Interviewer: The target is a STAS/SEC14 domain-containing protein from Hymenobacteraceae: MILFQNRLIVLEYRPGTDVLSVDWPSVSAYDLTEVERSLSTLVEYITNYDVKRLLIDSTKAVISPDLDMVEYQAIVTEFAYKLQKTRLQKSARIMHADLAREATSQQISEDISRKARLTVENRNFTDKAEALAWLTA

The starting binder is a nanobody: ELQLVESGGGLVQAGGSLTVSCAASGRTIGLYWIGWSRQAPGKERELVAVILMTGQRVYADTVKGRFTISRDNAKNTLYLQMNSLKPEDTAMYYCAARRSGNNGIKYWGQGTQVTVSG

Designer: Every structure and outcome here is computed by prediction, not measured in an experiment.

Interviewer: Numbering each chain sequentially, what does W to V at position 33 of the binder do?

Designer: It is predicted to weaken binding, so the starting design remains the baseline. This CDR1 tryptophan rests against the target's helical residues A74 and I75. Valine is probably too small to cover them, though its complex cannot be modelled reliably.

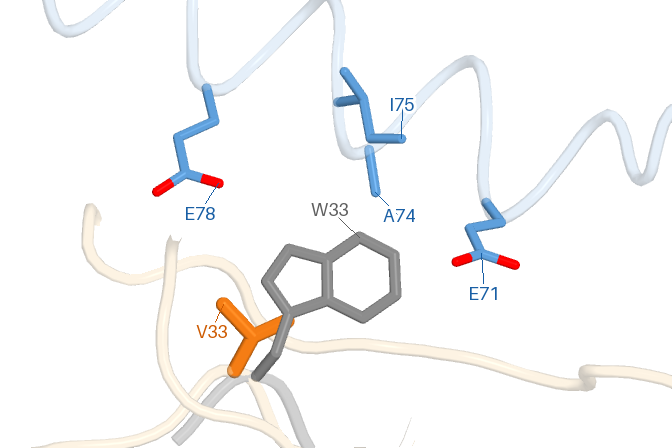
W to V at position 33, with the old side chain gray, the new one orange, and target residues E71, A74, I75 and E78 blue. Only one of the repeated predictions is pictured each time, with dashes for its possible hydrogen bonds; the description keeps to bonds found in a majority of the models.

Interviewer: What about M to H at position 53, in CDR2?

Designer: That is a large predicted gain, and this design becomes the baseline. Methionine has no consistent partner on the target, and histidine only grazes target E78. A polar ring may suit that acidic neighbor, but so slight a contact doesn't explain the size of the gain.

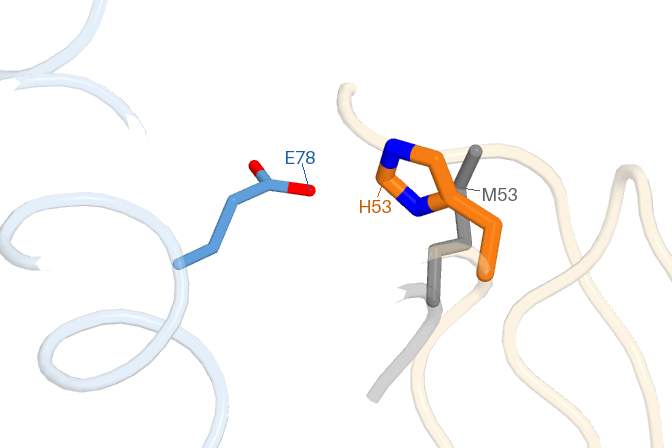
M to H at position 53, with target E78.

Interviewer: And N to H at position 103, in CDR3?

Designer: Predicted binding is essentially unchanged, so asparagine stays. Both side chains lie against target T33. Histidine gives up the hydrogen bond to T33 and makes one to target E71, which may be an even trade.

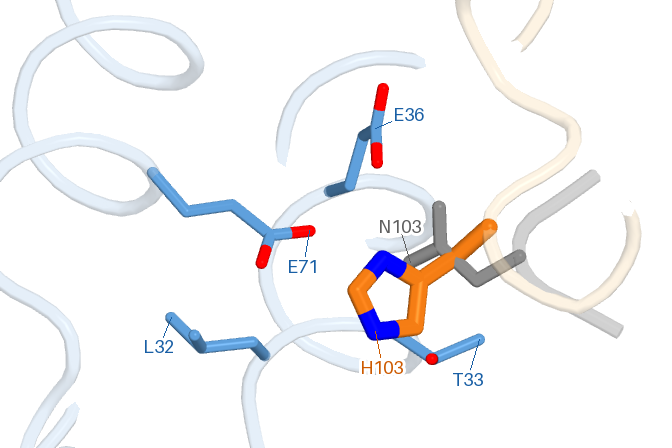
N to H at position 103, with target L32, T33, E36 and E71.

Interviewer: How does H to R at position 53 fare?

Designer: It comes out far behind in the prediction. Histidine sits just within reach of target E78, while the arginine design has no trustworthy placement. Evidently a nearby acid is not enough to make a long, positive side chain welcome.

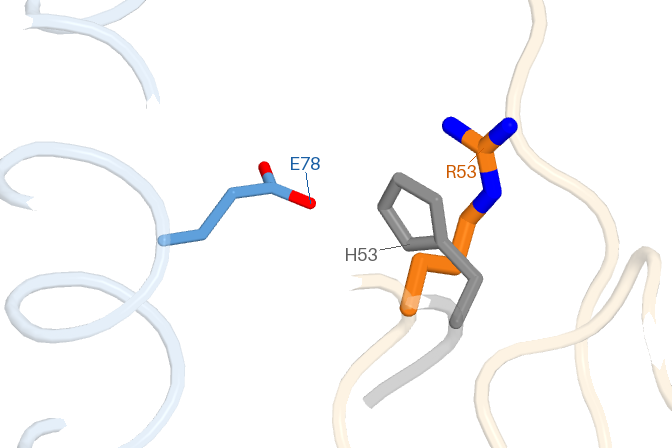
H to R at position 53, laid onto the earlier design's pose, with target E78.

Interviewer: What follows from S to T at position 100, in CDR3?

Designer: A large predicted loss. Serine hydrogen-bonds to target E78. Threonine also has a hydroxyl, so its extra methyl may crowd the site, but the modelled complex is too uncertain to confirm that.

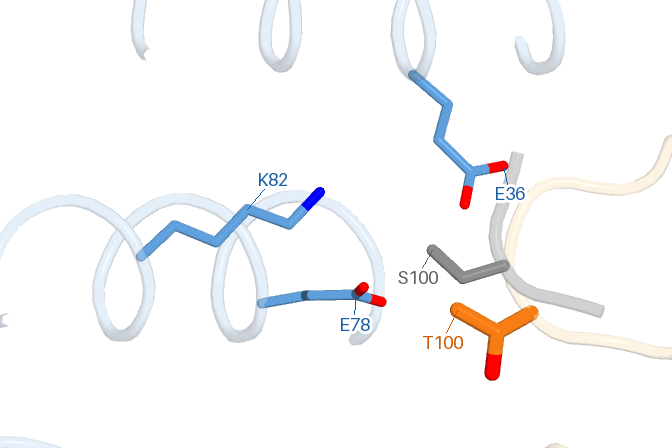
S to T at position 100, with target E36, E78 and K82.

Interviewer: And V to I at position 58, in CDR2?

Designer: Predicted binding is weaker, and valine stays. Either residue sits against V70, Q73 and A74 on the target helix. With isoleucine, binder V50 also reaches target V70, and binder Q56 reaches target K115. These contacts don't explain the loss, but they show that touching more need not help.

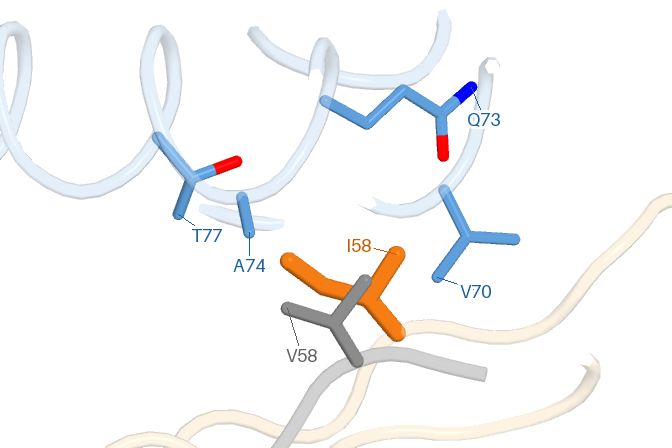
V to I at position 58, with target V70, Q73, A74 and T77.

Interviewer: What does S to Q at position 100 do?

Designer: It is predicted to weaken binding greatly. Glutamine can form hydrogen bonds, but it may be too long to reproduce serine's bond to target E78. Its own contacts cannot be assigned with confidence.

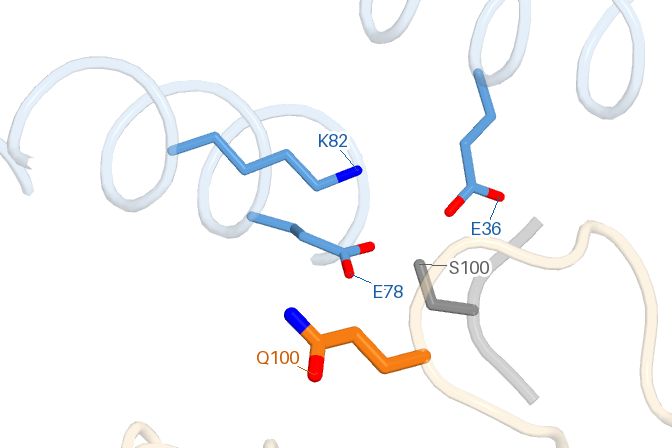
S to Q at position 100, with target E36, E78 and K82.

Interviewer: How about Q to F at position 56, in CDR2?

Designer: This design is expected to be a stronger binder and becomes the baseline, carrying H53 with it. In the previous baseline, glutamine leans on target T77. Phenylalanine keeps that contact and adds target Y81, D111, I112 and K115. Its ring probably suits the nonpolar surface these helical residues offer, including the carbon stretch of the lysine.

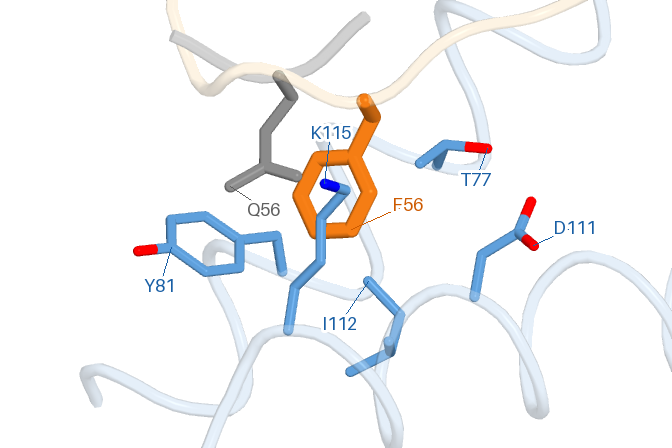
Q to F at position 56, with target T77, Y81, D111, I112 and K115.

Interviewer: And S to F at position 100?

Designer: Predicted binding is much weaker. The ring lies against target E78 and K82, but serine's hydrogen bond is gone. Binder W33 also loses its hydrogen bond and packing with E78, and binder L52 leaves target A74, although binder L47 picks up target D68. Together with threonine and glutamine, this suggests that the site needs a very small polar residue.

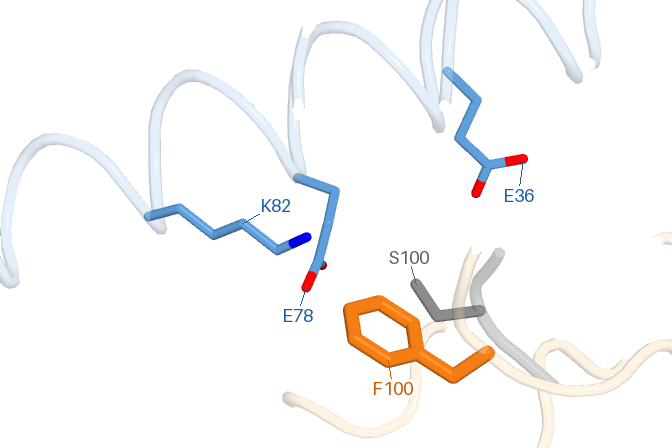
S to F at position 100, with target E36, E78 and K82.

Interviewer: With F56 in the binder, what does N to H at position 103 do?

Designer: It comes out about level in the prediction, so the baseline holds. Both residues touch target T33 and hydrogen-bond to target E36. Histidine again exchanges a bond to T33 for one to target E71, with no apparent benefit.

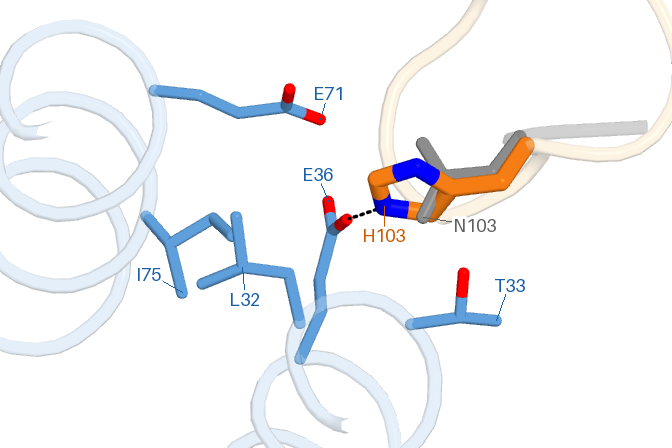
N to H at position 103, with target L32, T33, E36, E71 and I75.

Interviewer: What about F to Y at position 56?

Designer: That replacement brings a large predicted loss. Tyrosine keeps target T77, D111 and K115 and adds a hydrogen bond to D111, but loses target Y81 and I112. Accommodating the hydroxyl may pull the ring away from those hydrophobic partners.

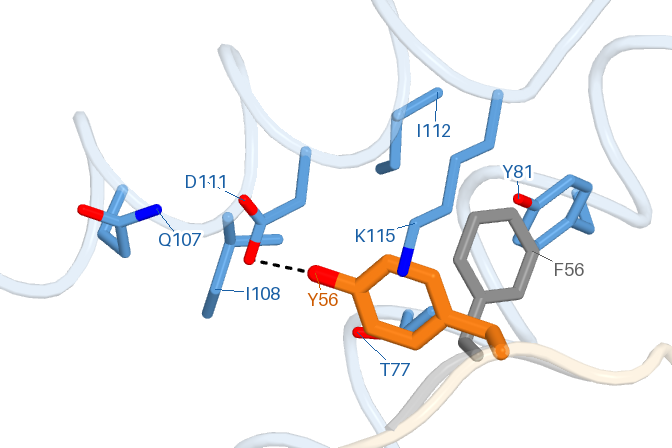
F to Y at position 56, with target residues including T77, Y81, D111, I112 and K115.

Interviewer: And L to V at position 52, in CDR2?

Designer: It comes out behind in the prediction. Leucine touches target A74 and T77, whereas valine meets target E78 instead, and binder N103 loses its hydrogen bond to target T33. The shorter side chain probably cannot fill leucine's place on the helix.

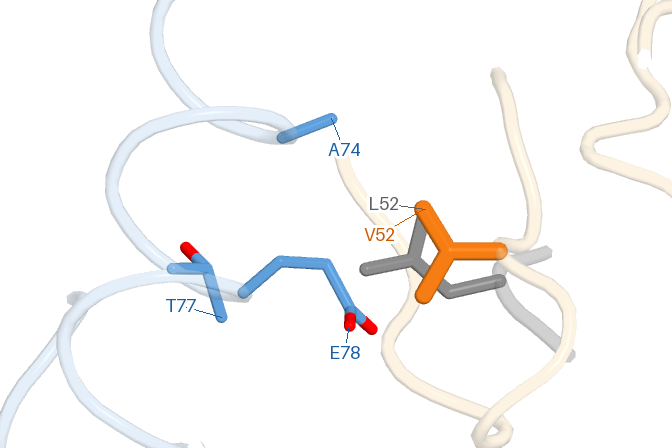
L to V at position 52, with target A74, T77 and E78.

Interviewer: How does W to V at position 33 fare on the current baseline?

Designer: The design is expected to be a much weaker binder. Here tryptophan covers target A74, I75 and E78 and hydrogen-bonds to E78. Valine has neither the broad ring nor a side-chain donor, which may account for the loss, though no dependable structure emerges for it.

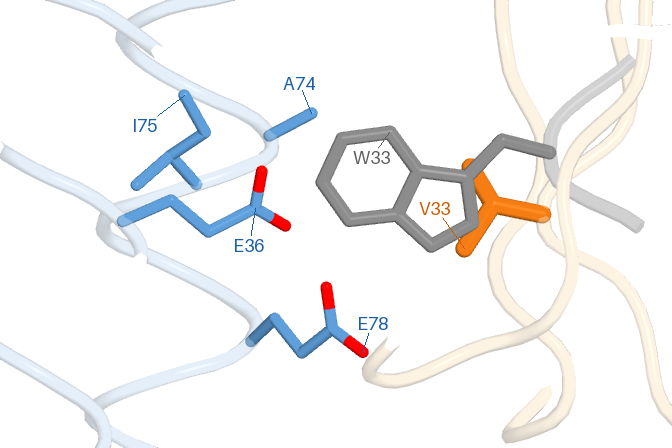
W to V at position 33, with target E36, A74, I75 and E78.

Interviewer: What happens with F to E at position 56?

Designer: It is predicted to weaken binding. Glutamate still touches target T77 and Y81, hydrogen-bonds to Y81 and forms a salt bridge with target K115. However, contact with target D111 and I112 disappears, as does binder N103's bond to target T33. As with tyrosine, new polar bonds seem not to repay the lost packing.

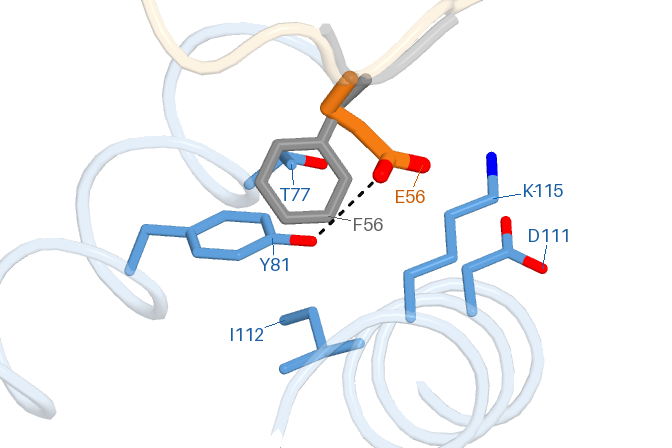
F to E at position 56, with target T77, Y81, D111, I112 and K115.

Interviewer: And R to E at position 57, in CDR2?

Designer: That is a predicted gain, and the replacement joins the baseline. Both residues only brush target D111, so the contacts don't explain it. Charge pairing with that aspartate would, if anything, favor arginine.

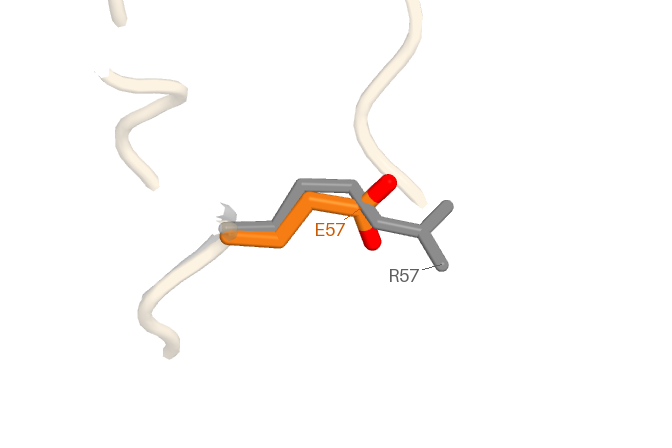
R to E at position 57, with no target residue close enough to be drawn.

Interviewer: What does L to Y at position 52 do?

Designer: Predicted binding is far weaker, so leucine stays. In this baseline it nestles against target A74, while the tyrosine design cannot be placed reliably. Since valine also loses, the site may need a hydrophobic residue of about leucine's size.

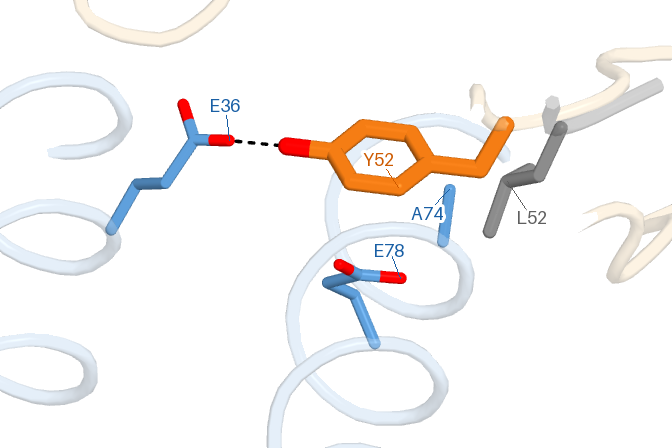
L to Y at position 52, with target E36, A74 and E78.

Interviewer: Which design is best overall?

Designer: The one combining M to H at position 53, Q to F at position 56 and R to E at position 57. Its interface is modelled with confidence, and it is expected to be a much stronger binder than the start.

Its sequence is: ELQLVESGGGLVQAGGSLTVSCAASGRTIGLYWIGWSRQAPGKERELVAVILHTGFEVYADTVKGRFTISRDNAKNTLYLQMNSLKPEDTAMYYCAARRSGNNGIKYWGQGTQVTVSG

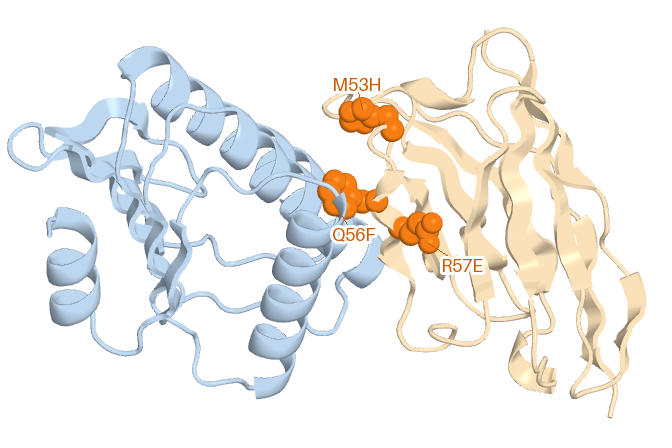
The whole final complex, with the target pale blue, the binder pale orange and the side chains that differ from the start as orange spheres.

Interviewer: What does this target want from a binder?

Designer: The predictions favor closely fitted, mostly nonpolar side chains along the target's helical stretch from V70 to Y81. On the binder, that means a broad tryptophan at 33, leucine at 52, valine at 58 and phenylalanine at 56, which also reaches target I112 and K115. Binder L47 and T54 add contacts, though neither is varied here.

The target's glutamates are met by polar groups. Binder W33 and the small S100 hydrogen-bond to target E78. Binder R98 forms salt bridges with target E36 and E71, and the backbone of binder G101 bonds to E36, though these positions are also untested. The predictions prefer histidine at binder position 53 and glutamate at 57 for unclear reasons, and accept asparagine or histidine at 103.

They disfavor shrinking binder W33, resizing L52, enlarging V58 or S100, placing arginine at 53, and trading the packing of F56 for a hydrogen bond or salt bridge.